The starting design is a 64-residue minibinder that sits against a DinB-like domain-containing protein from Jiulongibacter sediminis. All structures and binding effects described here come from prediction, not from laboratory measurement.

Target sequence: MSQTISPLVKEMITQNKVTCGVTLSKVSPENAELRLTEEANSVRFIYRHIAETTNMFGFFFGLQPAIENTTMGQQDTGQGADVLQSKELIETGYKLFEGLAESAEDEFWLEEVDTPFFGKVSRFRLFSHVMYHIGHHSGQIAMILSKAPKSQAEE

Starting binder: VKLYKGEEVDPKKMTAEDLFMYALKYGVKAAKKLLRENMTEEERKEFFEKIGPDLQRIMRSFIQ

This is the structural model for those sequences.
């Protein structure tokens, strides 16, 4: 019986939480409406998008996550206003993958799944994409928090 | 067909979101089978022409 991959997956999740957590922990009601431009997505929209998509990826891993979609394929119209709810959903998403990493055998990670966007890929490859996706959007949030005009000035 | 939220919908009237979420929950092969069993080849062509732009937007949002 071999579970050599799950400990590595756990390491990858831990590293993702350590690094993305620097930015994700800063999201609050006070900064959630920030955006780089009037036409860009806000912090709260991107934060909610992370929350929703991380859970929805769980279907490819044989899980039955809660389905919540307000952001996928949508324009930002104020989704994610309840920042605490989005935070809790992100935590739920991480726990789905942490749970898999506690016990899944190597064969689970090596098994291929059909996806509408990447074709047939291993669960491990798809898991690496889940980590990328969180990191990518966390980077967007970090840029907004650093660069967005906080006074909405036309100075 | 019964959608991911339990809702009954005529497969020919599914939105891009309906189809994408069906594929997430039940698999890509199941989604393709649903379309083949409920639409002619011509009807599938017209269906994808109608929902295609929305479906591409949804997929891009999900993976990027």
């Amino acid at each position: 019986m071999s579970q050599t991959i799950s400990p590595l997956v756990k390491e990858m999740i831990t590293q993702n939480k350590v690094t993305c957590g620097v930015t994700l922990s800063k999201v609050s009601p006070e900064n959630a409406e920030l955006r780089l431009t009037e036409e860009a997505n806000s912090v709260r929209f991107i934060y909610r998008h992370i929350a929703e998509t991380t859970n929805m990826f769980g279907f490819f891993f044989g899980l039955q996550p809660a389905i919540e979609n307000t952001t996928m394929g949508q324009q930002d119209t104020g989704q994610g206003a309840d920042v605490l709810q989005s935070k809790e959903l992100i935590e739920t998403g991480y726990k789905l993958f942490e749970g898999l990493a506690e016990s899944a055998e190597d064969e689970f990670w090596l098994e291929e799944v059909d996806t509408p966007f990447f074709g047939k890929v291993s669960r491990f490859r798809l898991f690496s994409h889940v980590m990328y996706h969180i990191g990518h959007h966390s980077g967007q949030i970090a840029m907004i928090l650093s660069k967005a005009p906080k006074s909405q000035a036309e100075e | 067909v019964k959608l991911y939220k339990g809702e009954e919908v005529d497969p020919k009237k599914m939105t891009a979101e309906d189809l994408f979420m069906y594929a997430l929950k039940y698999g890509v092969k199941a989604a393709k089978k649903l379309l083949r069993e409920n639409m002619t080849e011509e009807e599938r062509k017209e269906f994808f022409e109608k929902i295609g732009p929305d479906l591409q937007r949804i997929m891009r949002s999900f993976i990027q």

The binder's first helix lays Phe20, Met21 and Leu24 across a largely hydrophobic target surface that includes Met56, Phe60, Met72 and Phe117. Its second helix touches the target's Pro116 loop through Val28. The third presents Ile58, Met59, Phe62 and Ile63, while the backbone of the binder's last residues hydrogen-bonds to target histidines. Each step mutates the best design so far, called the reference.

## Step 1: p.Met59Phe

Binder Met59, in the third helix, rests on target Pro116. For the p.Met59Phe variant, the predicted strength of binding shrinks. Phenylalanine touches the same proline, so the contacts don't explain the loss, though a rigid ring may fit less comfortably than a flexible chain. The reference stays.

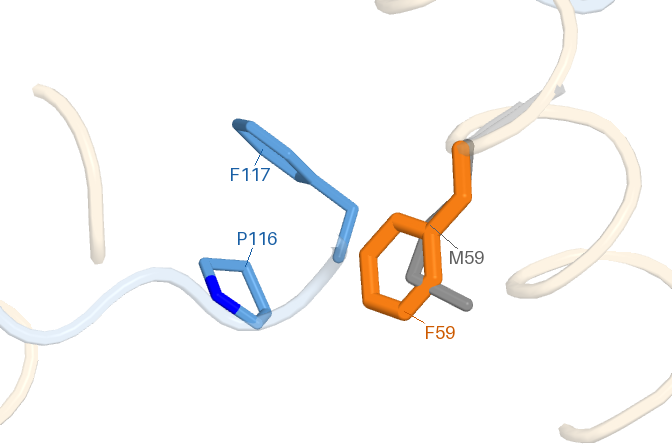
The p.Met59Phe site beside Pro116 and Phe117, with the old side chain gray, the new one orange and target residues blue. These views use one predicted model apiece and draw its polar contacts as dashes; the text follows the consensus of the predictions, so the two can differ.

## Step 2: p.Phe62Asp

Binder Phe62 nestles among target Thr53, Met56, Phe57, Phe60, Met72 and Phe117. With p.Phe62Asp, the binder is predicted to hold the target far less firmly, and the mutation is dropped. No reliable binding arrangement emerges. Aspartate probably leaves this greasy pocket underfilled while bringing in a charge that is costly to remove from water.

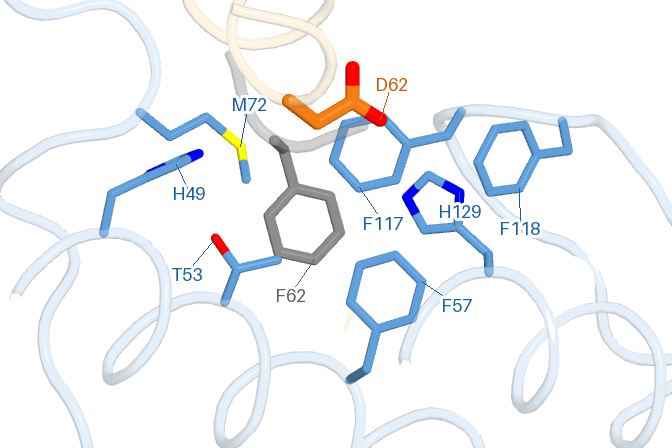
The p.Phe62Asp site amid target Thr53, Phe57, Met72 and Phe117.

## Step 3: p.Tyr4Phe/p.Leu24Gln

Binder Tyr4, in a loop, touches target Ile67, and Leu24, in the first helix, lies against target Met56 and Phe60. For this variant, the computed affinity declines sharply, so neither mutation is kept. The binder's placement becomes uncertain. A polar amide on a hydrophobic patch is the likelier culprit, but the two effects cannot be separated.

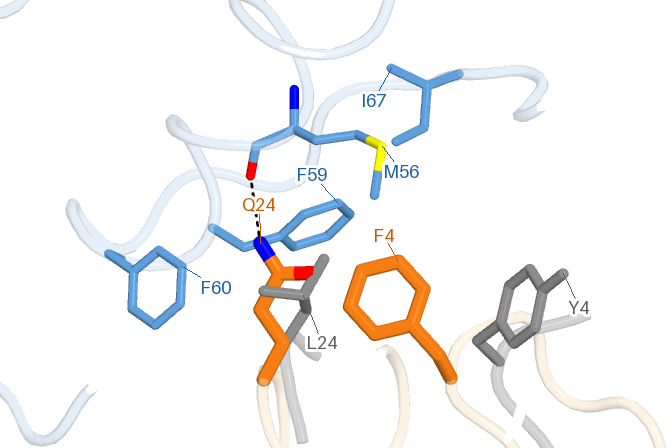
The p.Tyr4Phe/p.Leu24Gln sites with target Met56, Phe59, Phe60 and Ile67.

## Step 4: p.Val28Arg

Binder Val28 sits on target Pro116. As for p.Val28Arg, the binder ends up binding worse in the model, and valine stays. Arginine forms a salt bridge with target Asp114, but the proline contact goes, as does binder Tyr4's contact with target Ile67. An exposed ion pair may be poor compensation for a snug nonpolar fit.

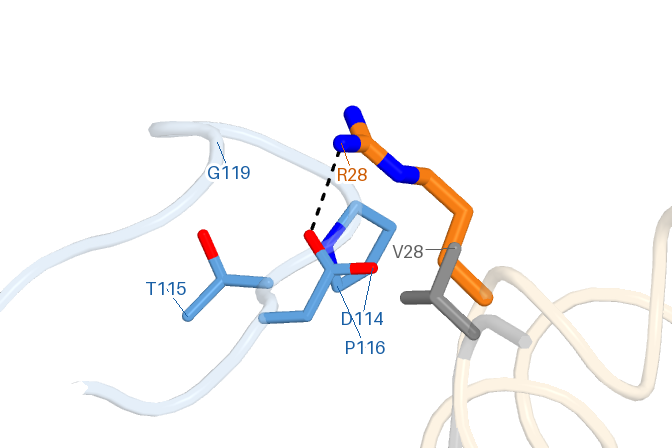
The p.Val28Arg site next to target Asp114, Thr115 and Pro116.

## Step 5: p.Glu17Lys

Binder Glu17, in the first helix, hydrogen-bonds to target Asn69. Relative to the reference, predicted binding improves with p.Glu17Lys, which is carried forward. Lysine bonds to the backbone of Asn69 and lies against target Met72, which binder Met21 now also reaches, although the first helix loses touch with target Ile67 and Phe59. Lysine probably suits this loop because its amine can donate to a backbone carbonyl while its carbon chain covers the methionine.

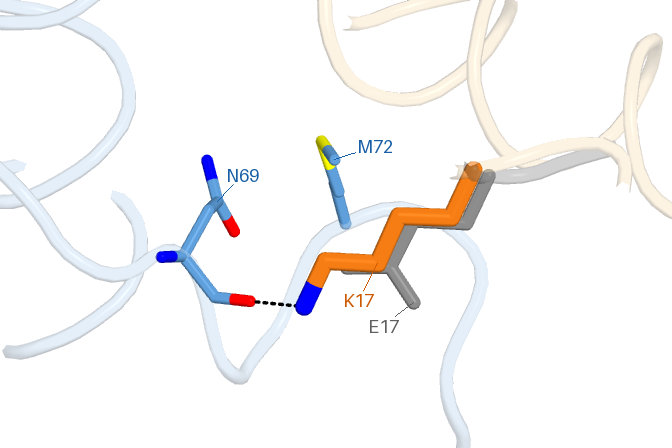
The p.Glu17Lys site with target Asn69 and Met72.

## Step 6: p.Ile58Asn

Binder Ile58, in the third helix, leans on target Met72. For the p.Ile58Asn variant, the predicted strength of binding shrinks greatly, and the reference is unchanged. Asparagine only grazes target Met72 and Gly73, and binder Lys17 and Met21 lose Met72 as well. This suggests that isoleucine supports a hydrophobic cluster around that methionine.

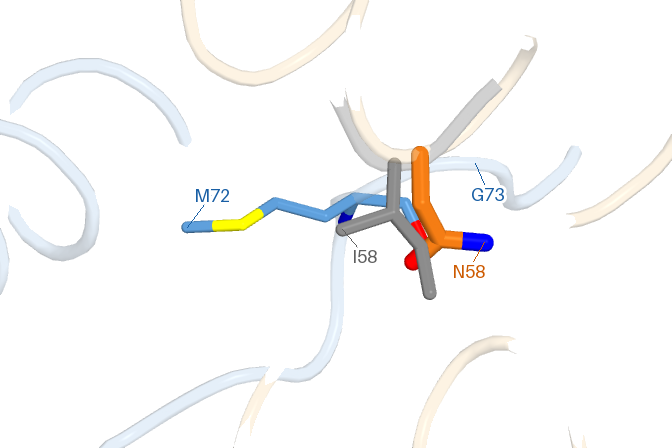
The p.Ile58Asn site beside target Met72 and Gly73.

## Step 7: p.Tyr4Asp/p.Ile63Val

Binder Tyr4 by now has no stable contact with the target, while Ile63, ending the third helix, touches target Phe117 and Phe118. With p.Tyr4Asp/p.Ile63Val, the binder is expected to hold the target more firmly, and both mutations join the reference.

Valine keeps both phenylalanines, and aspartate merely brushes target Ile67 and Asn69. Binder Lys17 adds a hydrogen bond to Asn69 and Met21 regains target Ile67, while binder Met59 gives up a contact with Phe117. The binder may be seating better, but neither mutation can take the credit alone.

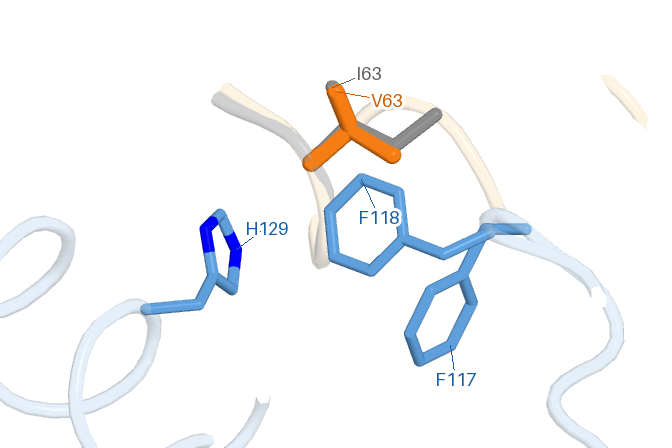
The p.Ile63Val site with target Phe117, Phe118 and His129.

## Step 8: p.Asp4His/p.Phe20Tyr

Binder Asp4 skims target Ile67 and Asn69, whereas Phe20 bridges target Met72, Pro116 and Phe117. For this variant, the modelled affinity declines steeply, and the pair is discarded. The model finds no convincing fit. Tyrosine's hydroxyl could be crowded or lack a partner in these nonpolar surroundings, though the histidine may also contribute.

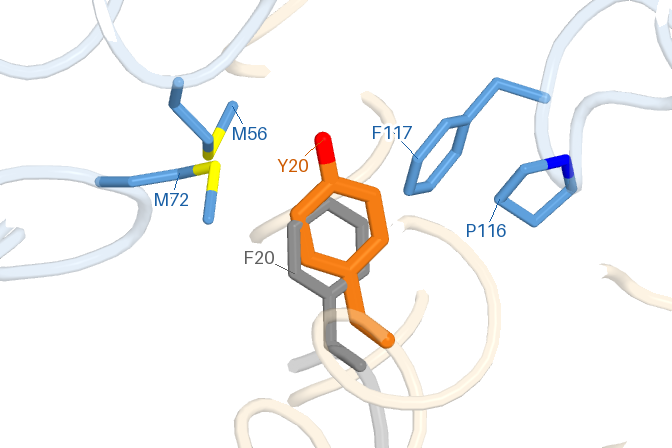
The p.Phe20Tyr site among target Met56, Met72, Pro116 and Phe117.

## Step 9: p.Ser61Asn

Binder Ser61 touches target Met72 and hydrogen-bonds to the backbone of target Gly73, while its own backbone bonds to target His49 and His133. As for p.Ser61Asn, the binder ends up with far worse predicted binding, so serine stays. The complex has no dependable geometry. The larger amide probably cannot fit where the small hydroxyl tucks in.

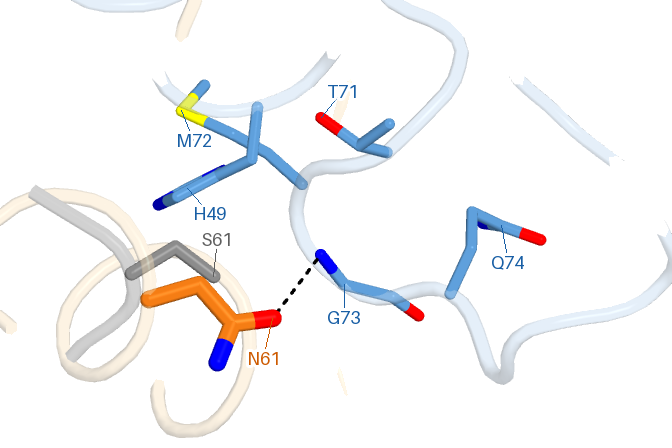
The p.Ser61Asn site near target His49, Met72 and Gly73.

## Step 10: p.Met59Phe

Binder Met59 still rests on target Pro116, now in a design carrying Asp4, Lys17 and Val63. Relative to this reference, predicted binding deteriorates badly with p.Met59Phe, which is set aside. The ring reaches both Pro116 and target Phe117, but binder Lys17 loses a hydrogen bond to target Asn69, and both Lys17 and Met21 leave target Met72. The extra bulk may shift the binder at the first helix's expense.

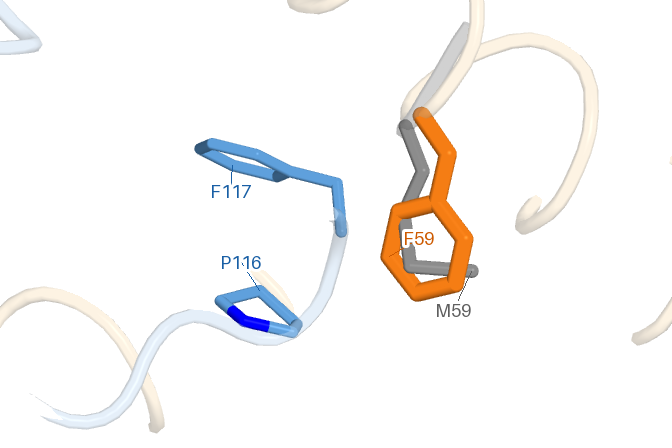
The p.Met59Phe site against target Pro116 and Phe117.

## Step 11: p.Asp4Met/p.Lys25Leu

Binder Asp4 lies lightly against target Ile67 and Asn69, and Lys25, in the first helix, rests on target Phe59. For this variant, the computed strength of binding shrinks, and the reference stands. Methionine settles on Ile67, but leucine hardly reaches Phe59. Binder Met21 loses Ile67 and Lys17 loosens from Asn69, so the new contact may simply displace more useful ones.

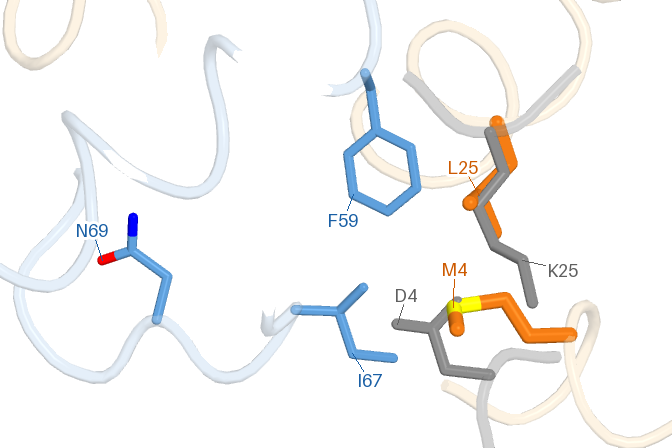
The p.Asp4Met/p.Lys25Leu sites with target Phe59, Ile67 and Asn69.

## Step 12: p.Val28Ala

In the reference, binder Val28 covers target Asp114, Thr115 and Pro116. With p.Val28Ala, the binder is modelled as holding the target much less firmly, so valine remains. Alanine makes no lasting contact, and binder Phe20 also loses Pro116. A methyl group seems too short to support this loop.

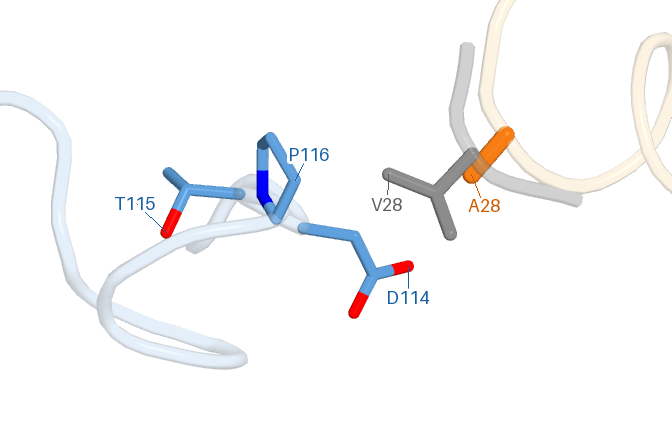
The p.Val28Ala site facing target Asp114, Thr115 and Pro116.

## Step 13: p.Val28Trp

Here the same binder valine, spanning target Asp114 to Pro116, becomes tryptophan. For the p.Val28Trp variant, the predicted affinity declines heavily, and the mutation is not kept. The ring touches only Pro116, and binder Lys17 loses a hydrogen bond to target Asn69. Taken with arginine and alanine, this points to a site that prefers a compact, branched side chain.

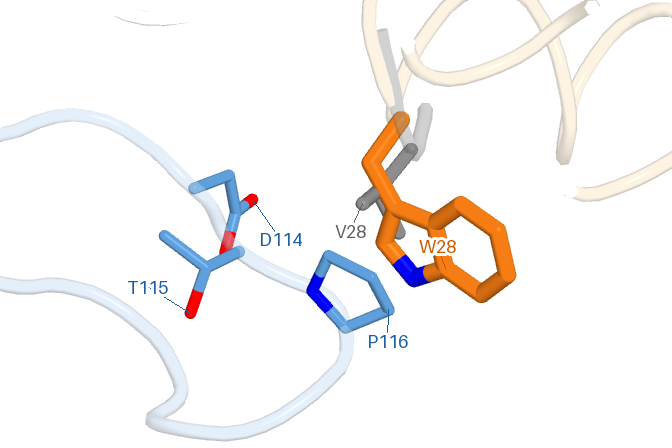
The p.Val28Trp site alongside target Asp114, Thr115 and Pro116.

## Step 14: p.Ile58Ala/p.Met59Leu

Binder Ile58 and Met59 contact target Met72 and Pro116, respectively. As for this pair, the binder ends up binding far worse in the model, and both originals stay. Alanine still touches Met72, and leucine reaches Pro116 and target Phe117, but binder Lys17 loses Met72 and a bond to target Asn69. Reduced bulk at 58, altered shape at 59, or both could be unsettling the first helix.

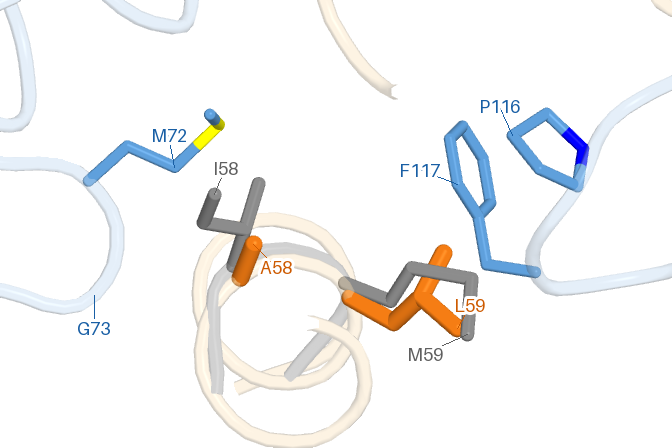
The p.Ile58Ala/p.Met59Leu sites with target Met72, Gly73, Pro116 and Phe117.

## Step 15: p.Lys17Glu

Binder Lys17 hydrogen-bonds to target Asn69, including its backbone, and lies along target Met72. Relative to the reference, expected binding deteriorates sharply with p.Lys17Glu, so lysine is retained. Glutamate bonds to Asn69 but misses its backbone and Met72, and binder Met21 loses target Ile67 and Met72. This mirrors step 5 and supports the case for a long hydrogen-bond donor.

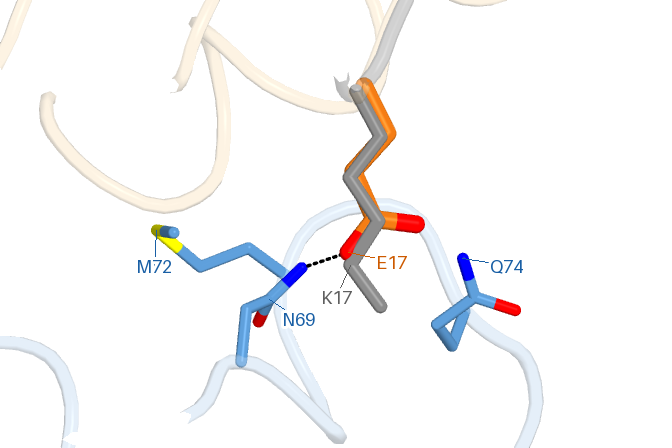
The p.Lys17Glu site near target Asn69, Met72 and Gln74.

## Step 16: p.Val63Ala

Binder Val63 sits against target Phe117 and Phe118. For the p.Val63Ala variant, the predicted strength of binding shrinks a great deal, and valine stays. Alanine retains only Phe118, and the backbone of binder Gln64 loses its bond to target His137. Isoleucine and valine both span the two rings, so their bulk probably helps anchor the binder's tail.

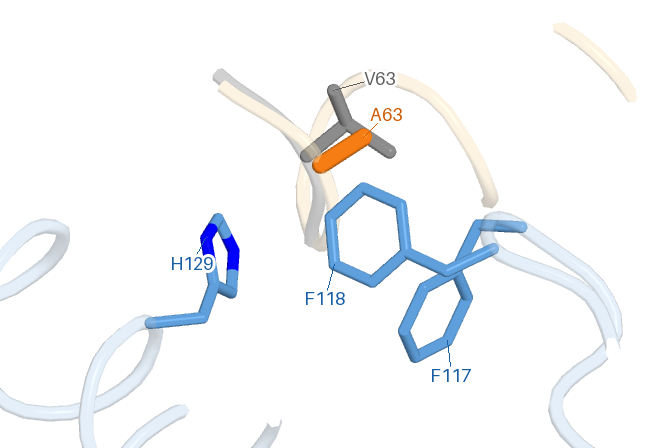
The p.Val63Ala site with target Phe117, Phe118 and His129.

## Step 17: p.Met21Tyr

Binder Met21 fits between target Met56, Ile67 and Met72. With p.Met21Tyr, the binder is predicted to hold the target less firmly, and the reference is kept. Tyrosine retains both methionines and bonds to the backbone of target Asn69, but loses Ile67. Binder Lys17 gives up some of its hold on Asn69 and Lys25 leaves target Phe59, suggesting that the ring competes with its neighbors.

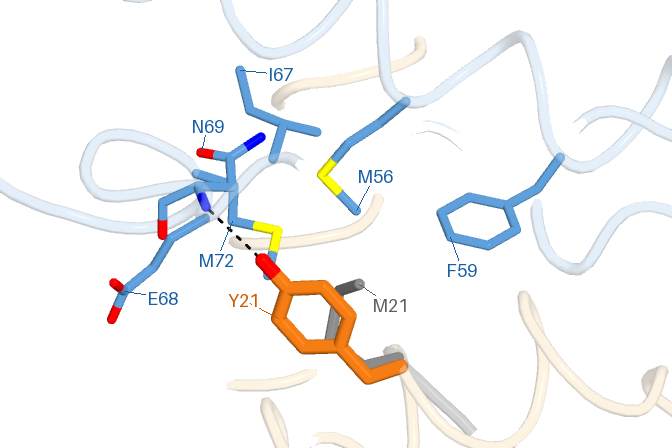
The p.Met21Tyr site among target Met56, Ile67, Asn69 and Met72.

## The resulting design

The best design is the one from step 7, carrying p.Tyr4Asp/p.Glu17Lys/p.Ile63Val. Its predicted binding is far better than the starting design's, and its interface is modelled with confidence.

Final binder: VKLDKGEEVDPKKMTAKDLFMYALKYGVKAAKKLLRENMTEEERKEFFEKIGPDLQRIMRSFVQ

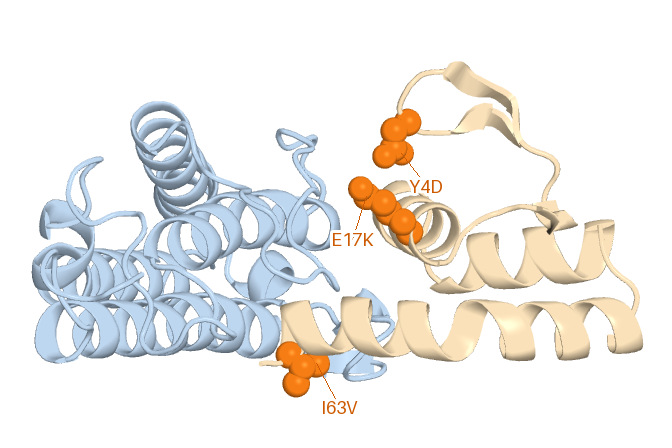
The whole final complex, with the target pale blue, the binder pale orange and side chains that differ from the start as orange spheres.

The predictions favor a closely fitted hydrophobic core. Binder Phe62 fills the pocket lined by target Thr53, Met56, Phe57, Met72 and Phe117, while binder Ile58 and a flexible Met21 enclose Met72. Compact, branched valines suit binder position 28, against the target's Pro116 loop, and position 63, against target Phe117 and Phe118. Binder Phe20 and Leu24 also look worth keeping, though each was changed only alongside another mutation.

The favored polar residues are lysine at binder position 17, reaching target Asn69, and a small serine at 61, beside target Gly73. The binder's terminal backbone should stay within reach of the target histidines.

The predictions argue against charged or polar replacements in the core, alanine in place of either valine, and larger rings at binder positions 21, 28 or 59. A new salt bridge or hydrogen bond is not expected to help if it costs the surrounding fit.